# Mutating a minibinder against a bacterial BMC domain-containing protein

The target is a bacterial BMC domain-containing protein: MNTPNIPAMPNMPDAPRTLDTLGIVESRGIAAGADLADRMMKAAHVDMVRAGTICSGRYMIYVSGSREAVETAVQAARETDRPLAGSFVLSNVSPQVMEALRKGAAAHEGEAVGVVECRNVSSGVAAADSAVKRSAVRILRLVTGQGINGKSYFILGGDIASVREAAEAARESLGANLVDVVILPGPDASVVAALTGR

The starting minibinder has 90 residues: GGEEGNETYEIDVDEEFMEHFFKAFAVEYGDLIDKYKAEGYEINNFDEFMDMFLSLEDDDYEEMLDAFMEYFVQFLYAAAMGVDLEALYN

Folding the sequences together gives this model.
């Protein structure tokens, strides 16, 4: 009994759907939001549209792509140990809305980053000073005060070992004033751009 | 709170949805809309609003974007919770 050996047909990828699906993730924390954004970008082929703080002190993440890619990215955020304040998958988003959200977005690549979120401004400034004195890192951004409910945060950039050492100095300085610290080894460039304000 | 935040809402934001959004936005941010109407913009529907919005520059653009993003998310939550969207502007 012989089974014929039929060559497999070549796989032809289907044409991608329109990029009019938008995923929105609202994080309760800023450092948590950076971690969520990086995980989302790594989980699916999506574009970072915008990410940043809103007046309530939460962090919003907007990604676009095919519906399947966006659903995968949003699900990746939901499967972390970081509870979300909310999430959405929007279909048929108008080109004008997408353009408005993308205006001014920029990408950054290369180095590891650390995100240090602090309960108040004075401890955040002291922690940032301690961090840059510990190792060869840069402060890519230091945000204090209005619009984030009295918190502060700062972004460290450098090689991974230096960022880890600086983050440890910040943790020691903050003590009970530490909200969270996240180290992103090899972060997606769009995540870094959003964290540093372009 | 202690409210759920772990559901993902799937919303079709087609033209009709965005017209409801525009009408509600125009009530909530009426002073901002009136500012640009006074400058001569026609702002009678979502498309005209977006044309004006996209034409803004610098601080004017950022002001409008902040208002848009803040209210858009609130509007999405209202829609997800089953709020009568017409009630937001009638």
């Amino acid at each position: 009994m012989n089974t014929p050996n039929i060559p497999a047909m070549p796989n032809m990828p289907d044409a991608p759907r329109t990029l009019d699906t938008l995923g929105i993730v609202e994080s309760r924390g800023i450092a948590a939001g950076a971690d969520l954004a990086d995980r989302m970008m790594k989980a699916a082929h999506v574009d970072m549209v915008r990410a940043g703080t809103i007046c309530s002190g939460r962090y919003m993440i907007y990604v676009s792509g095919s519906r399947e890619a966006v659903e995968t990215a949003v699900q990746a955020a939901r499967e972390t140990d970081r509870p979300l304040a909310g999430s959405f998958v929007l279909s048929n988003v108008s080109p004008q809305v997408m353009e408005a959200l993308r205006k001014g977005a920029a990408a950054h690549e290369g180095e590891a980053v650390g995100v240090v979120e602090c309960r108040n401004v004075s401890s955040g400034v002291a922690a940032a000073d301690s961090a840059v004195k510990r190792s060869a890192v840069r402060i890519l951004r230091l945000v204090t005060g209005q619009g984030i409910n009295g918190k502060s945060y700062f972004i460290l950039g450098g090689d991974i070992a230096s960022v880890r050492e600086a983050a440890e100095a910040a943790r020691e300085s903050l003590g009970a004033n530490l909200v969270d610290v996240v180290i992103l080894p090899g972060p997606d460039a769009s995540v870094v751009a959003a964290l540093t304000g372009r | 709170g202690g409210e759920e935040g772990n559901e993902t809402y799937e919303i079709d934001v087609d033209e009709e949805f965005m017209e409801h959004f525009f009408k509600a936005f125009a009530v909530e941010y009426g002073d901002l809309i009136d500012k640009y109407k006074a400058e001569g913009y026609e702002i009678n529907n979502f498309d005209e609003f977006m044309d004006m919005f996209l034409s803004l520059e610098d601080d004017d653009y950022e002001e409008m974007l902040d208002a848009f993003m803040e209210y858009f998310v609130q509007f999405l939550y209202a829609a997800a919770m089953g709020v009568d969207l017409e009630a937001l502007y009638n």

Binder strand 1 pairs with the target strand running from Ser87 to Ser91. Binder helix 3 lies against the target helix bearing Gln96, Val97 and Ala100, while binder helix 4 crosses the target's sheet near Tyr62, Phe88 and Leu90.

All structures here are predictions, and every outcome is inferred from them rather than measured. Each variant is compared with the parent sequence, meaning the best design so far.

## Strand 1 and the neighboring helices

F68H is predicted to be harmful. Binder Phe68 rests against target Val97, and a polar histidine probably suits that hydrocarbon side chain less well. The variant cannot be placed reliably on the target, so its contacts are unknown.

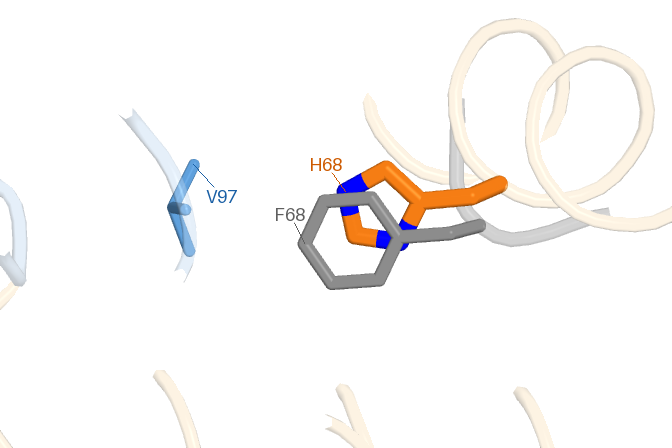
F68H beside target Val97, with the old side chain in gray, the new one in orange and the target in blue. These views use one predicted model apiece and draw its polar contacts as dashes; the discussion ignores those that don't recur across predictions.

E7S is predicted to be harmless, but brings no gain and is not kept. Either residue hydrogen-bonds to target Ser87 through its own backbone, which may explain the indifference.

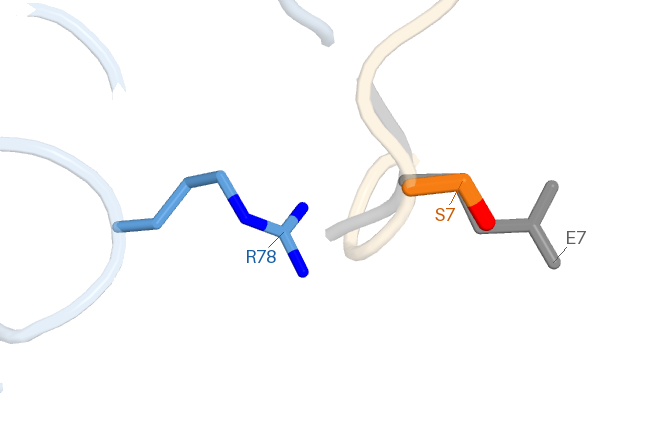
E7S with target Arg78.

For I11W+D12N, the predicted effect is damaging. In the parent sequence, Ile11 nestles against target Phe88 and Leu90, and binder Asp12 hydrogen-bonds to target Asn92. No dependable arrangement emerges for the variant, and this pair alone cannot show which mutation is responsible.

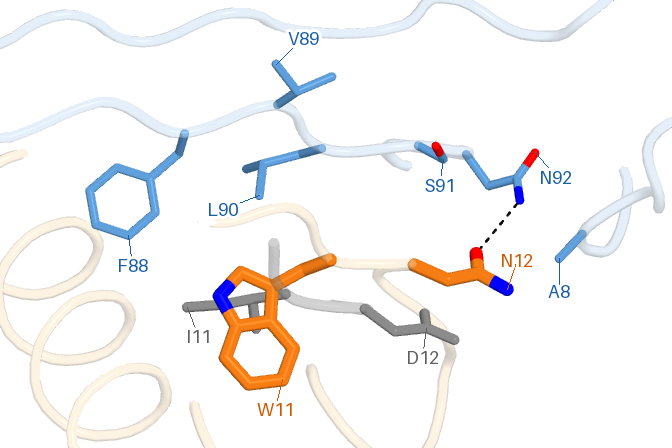
I11W+D12N near target Phe88, Leu90 and Asn92.

N6W+F46H is also predicted to be harmful, again leaving the binder's placement uncertain. Binder Asn6 uses its backbone to bond with target Arg78, while binder Phe46 covers target Val97. Histidine beside that valine may be unfavorable, but the tryptophan could also contribute.

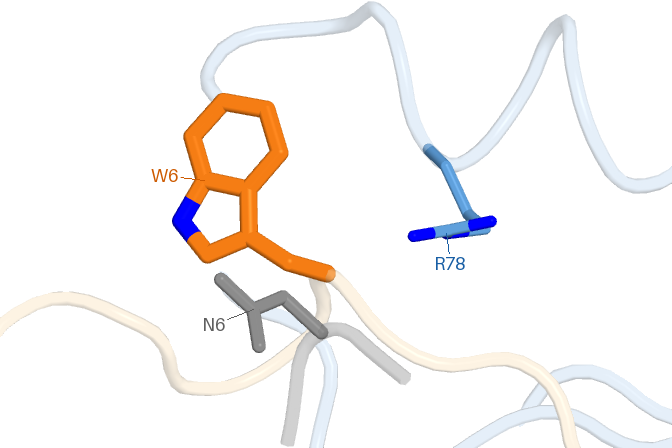
N6W with target Arg78.

I11F+L76K is predicted to be damaging. Both original side chains meet target Phe88 and Leu90, where extra bulk or a buried charge could be costly. Without a trustworthy model of the complex, both explanations remain guesses.

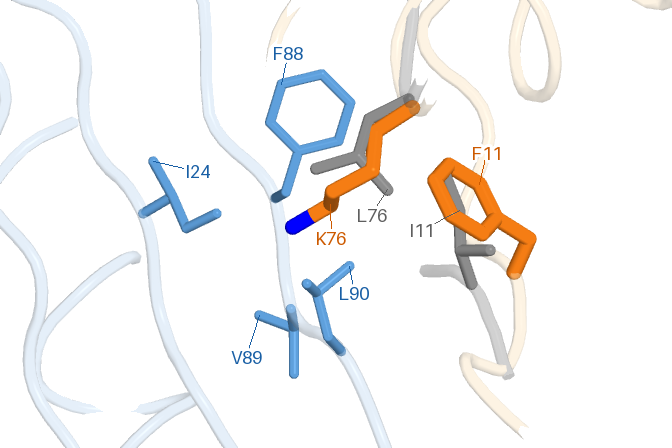
I11F+L76K overlaid on the earlier design's pose, with target Ile24, Phe88, Val89 and Leu90.

## The sheet face and its edge

M69Q is predicted to be highly advantageous and becomes the parent sequence. On binder helix 4, Met69 touches target Arg50, Tyr62 and Leu101, whereas glutamine lies against target Ile54 and Tyr62 and hydrogen-bonds to the tyrosine. Binder Asp66 also gains contact with target Cys55, including a bond to its backbone, although binder Val73 leaves target Met60. The amide appears to supply a polar partner that methionine cannot.

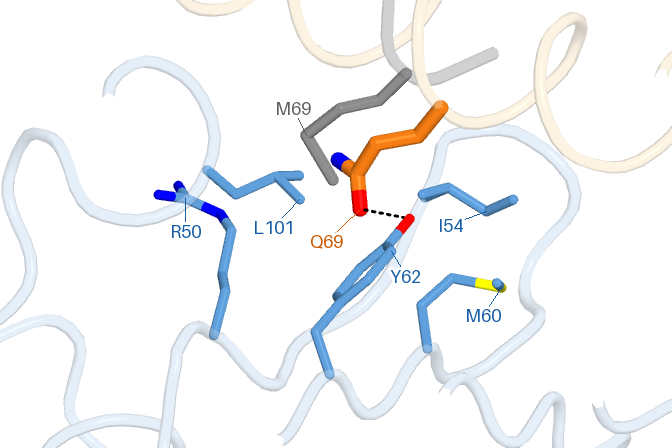
M69Q among target Arg50, Ile54, Met60, Tyr62 and Leu101.

T8H+I11W is predicted to be harmful. Binder His8 keeps threonine's hydrogen bond to target Ser87 but trades a close fit against target Val74, Ser87 and Phe88 for contact with Arg78. Binder Asn6 loses its bond to that arginine, while binder Trp11 retains isoleucine's partners. Either mutation could carry the cost.

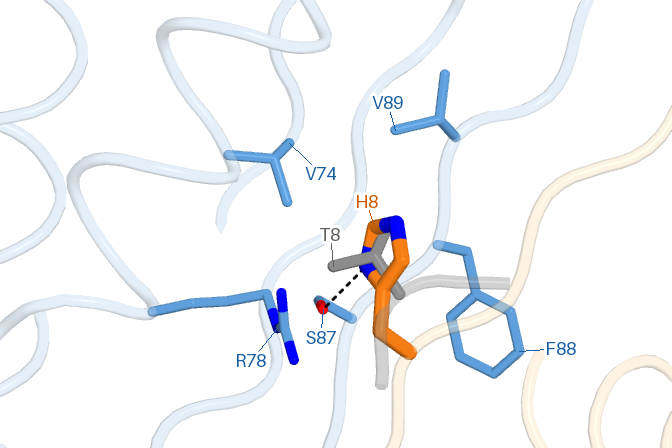
T8H with target Val74, Arg78, Ser87 and Phe88.

Q69L has a damaging predicted effect. Leucine reaches target Leu101 in place of Ile54 and Tyr62, and binder Asp66 lets go of target Cys55. With both methionine and leucine trailing glutamine, this position seems to reward hydrogen bonding over hydrophobicity alone.

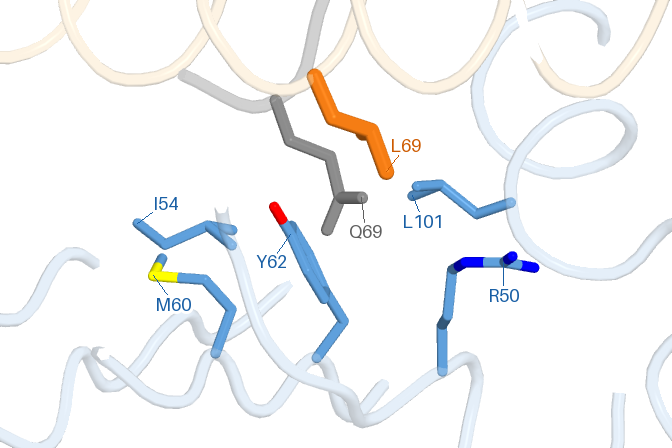
Q69L among target Ile54, Tyr62 and Leu101.

On its own, I11W is predicted to be harmful. Tryptophan still meets target Phe88 and Leu90, the backbone still pairs with target Val89 and Ser91, and binder Glu10 even gains contact with that valine. These contacts do not explain the result, though the large ring may fit awkwardly.

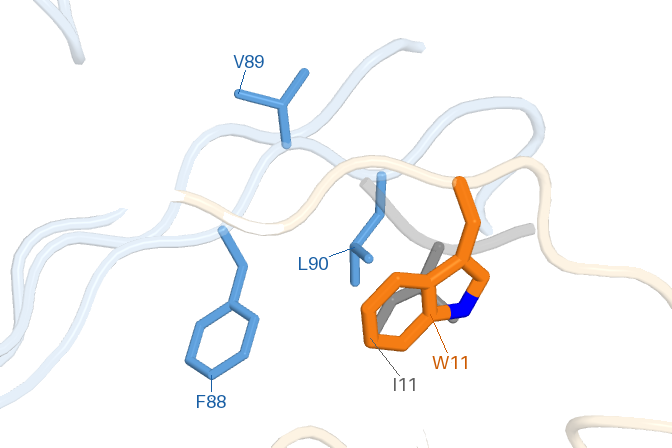
I11W beside target Phe88, Val89 and Leu90.

## Along the target's helices

F53M+L54F, in binder helix 3, is predicted to be damaging. Binder Met53 only grazes target Ala100, which phenylalanine covers, while binder Phe54 stays against target Gln96, Glu99 and Ala100. Backbone bonds from binder positions 54 and 56 to target Lys103 disappear, and a new salt bridge between binder Glu62 and target Arg50 apparently fails to compensate.

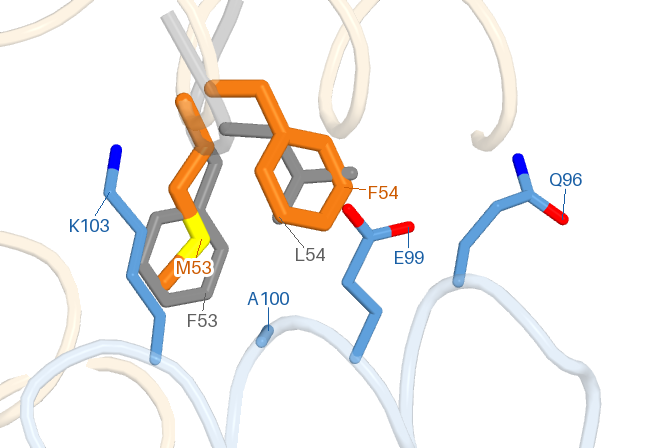
F53M+L54F with target Gln96, Glu99, Ala100 and Lys103.

E4L+E10Y is predicted to be helpful, and both mutations enter the parent sequence. Binder loop position 4 makes no lasting target contact either way. On strand 1, Glu10 forms a salt bridge with target Arg67 but sits near the like-charged target Glu71, whereas tyrosine lies against both and against target Val89. Binder Val73 also regains target Met60, and binder Tyr77 reaches target Gly86. Replacing repulsion with ring contact is the likelier cause, although E10Y is not tested alone.

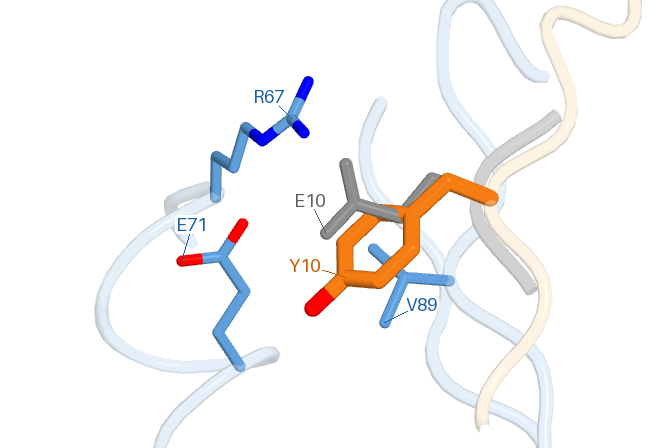
E10Y with target Arg67, Glu71 and Val89.

F46M is predicted to be tolerated, and the parent sequence stays as it is. Methionine only brushes target Val97, suggesting that phenylalanine's fuller contact is dispensable here.

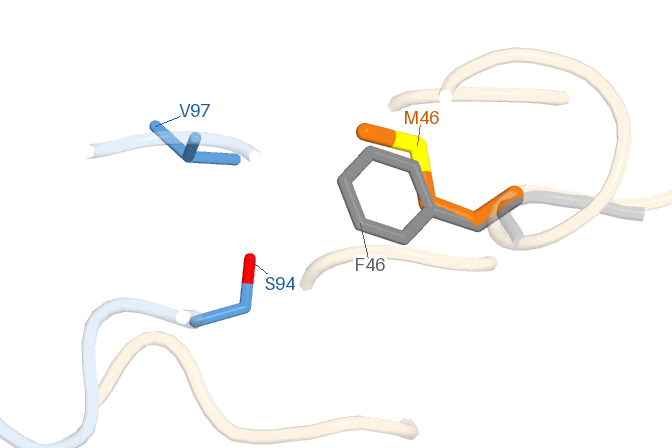
F46M near target Ser94 and Val97.

E7Q+Y61F is predicted to be advantageous, so both are carried forward. Binder Gln7 keeps the backbone bond to target Ser87. Binder Phe61, in helix 4, gives up tyrosine's hydrogen bond to the target Ala100 backbone and settles against that residue, still touching target Lys103. A plain ring may fit this spot better, but neither mutation is isolated.

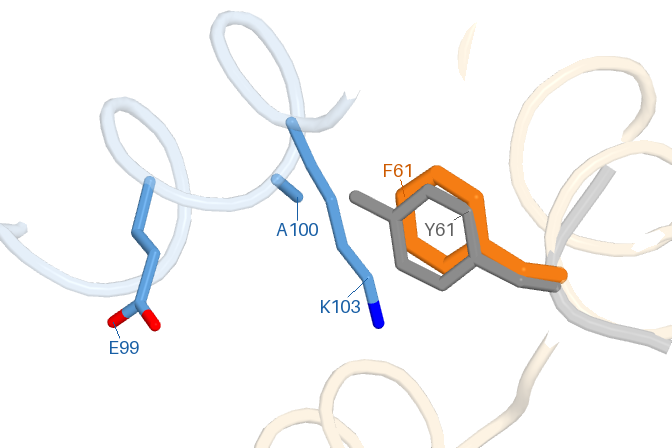
Y61F beside target Glu99, Ala100 and Lys103.

L54N is predicted to be harmful. Asparagine adds hydrogen bonds to the backbone of target Gln96 and Ala100, but loses leucine's close fit against that glutamine. Binder Leu56 also loses its backbone bond to target Lys103, as in F53M+L54F, so binder Leu54 may help position the adjoining loop.

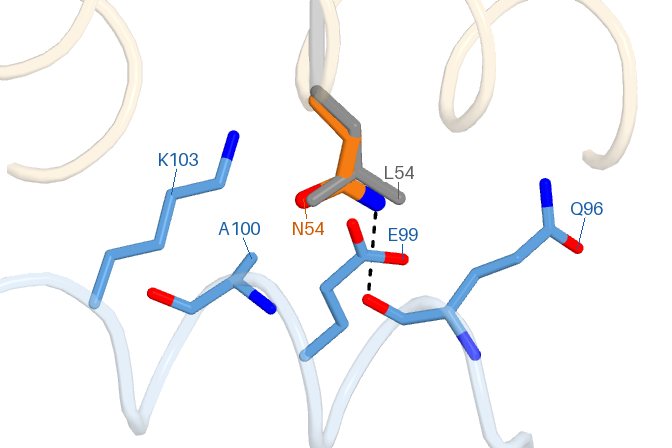
L54N with target Gln96, Glu99, Ala100 and Lys103.

## Helix 4 and the surrounding rim

The prediction for V13A+E70S is damaging. Binder Ala13, just past strand 1, preserves valine's contacts with target Leu90, Ser91 and Val93. Binder Glu70 touches target Ile54, hydrogen-bonds to target Ser56 and forms a salt bridge with target Arg58, whereas serine merely skims target Cys55. Losing that network plausibly matters most, though the smaller alanine may contribute.

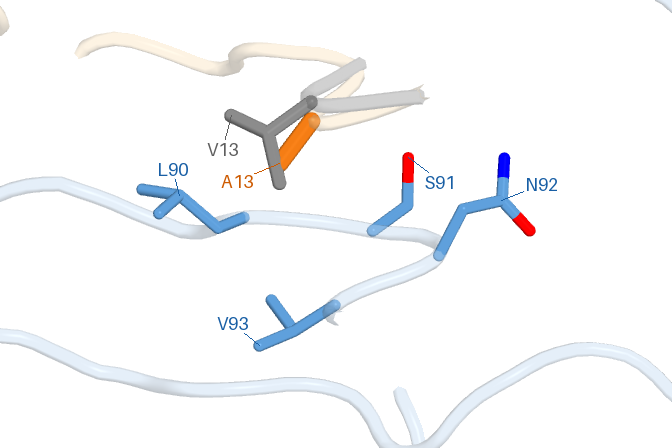
V13A with target Leu90, Ser91, Asn92 and Val93.

F53N+Q74V is predicted to be harmful. Binder Phe53 rests on target Ala100 and binder Gln74 just reaches target Arg58, but neither replacement holds a consistent contact. Binder Leu65 picks up contact with the alanine, apparently without making up the loss. The missing ring is a reasonable suspect, though it is never removed alone.

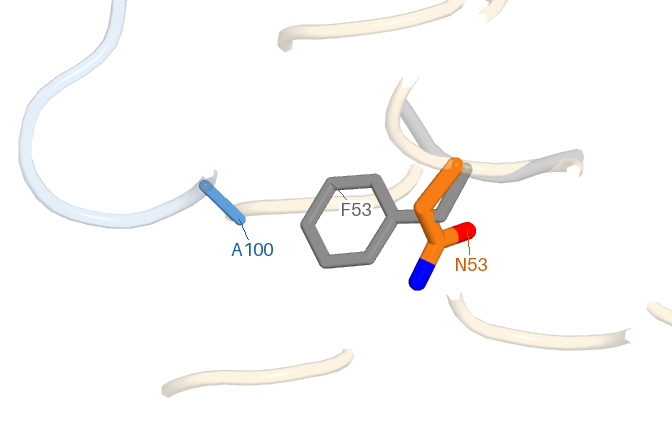
F53N beside target Ala100.

D66M+Y77R is predicted to be damaging. Binder Met66 touches target Ile54 and Cys55 but lacks aspartate's bond to the cysteine backbone. Binder Tyr77 hydrogen-bonds to target Glu26 and the Ala85 backbone while lying against target Gly86 and Phe88. Arginine exchanges all this for a salt bridge to the same glutamate and puts positive charge near target Arg58, which loses its bridge to binder Glu70. Repulsion and lost contacts may both count.

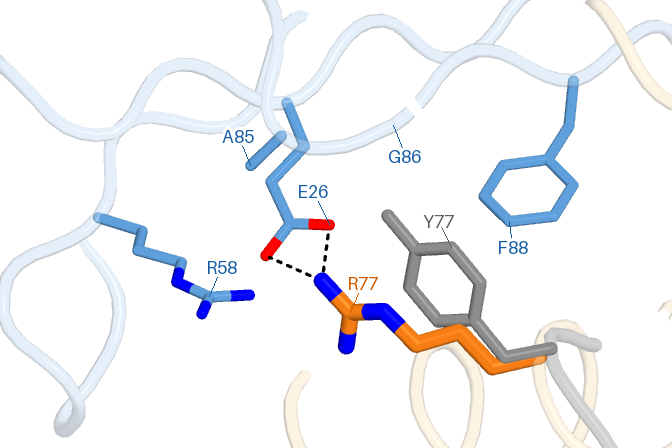
Y77R among target Glu26, Arg58, Ala85, Gly86 and Phe88.

## The whole interface

The best design carries E4L+E7Q+E10Y+Y61F+M69Q. It is predicted to be far better than the start, with a confidently modelled interface.

Its sequence is: GGELGNQTYYIDVDEEFMEHFFKAFAVEYGDLIDKYKAEGYEINNFDEFMDMFLSLEDDDFEEMLDAFQEYFVQFLYAAAMGVDLEALYN

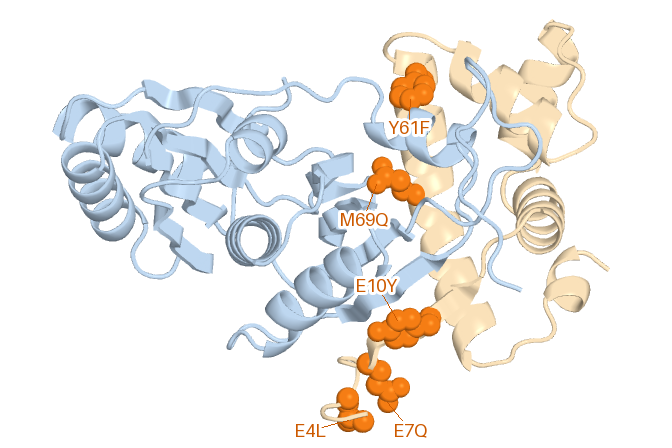
The final complex, with the target in pale blue, the binder in pale orange and side chains that differ from the start as orange spheres.

The predictions favor a binder strand paired with target Ser87 through Ser91, with hydrophobic binder Ile11, Val13, Phe72 and Leu76 over the patch formed by target Phe88 and Leu90. Along the target helix containing Val97 and Ala100, they favor nonpolar binder residues such as Phe53, Leu54 and Phe68, with phenylalanine or methionine at position 46.

The sheet face appears to want specific polar partners, most clearly binder Gln69 for target Tyr62. Paired mutations give more tentative support to keeping binder Asp66, Glu70 and Tyr77, and to choosing tyrosine at binder position 10 and phenylalanine at 61.

On the binder, the predictions argue against tryptophan at position 11, asparagine at 54, histidine at 68 and a purely hydrophobic side chain at 69. Less directly, they also discourage positive charge at 76 or 77.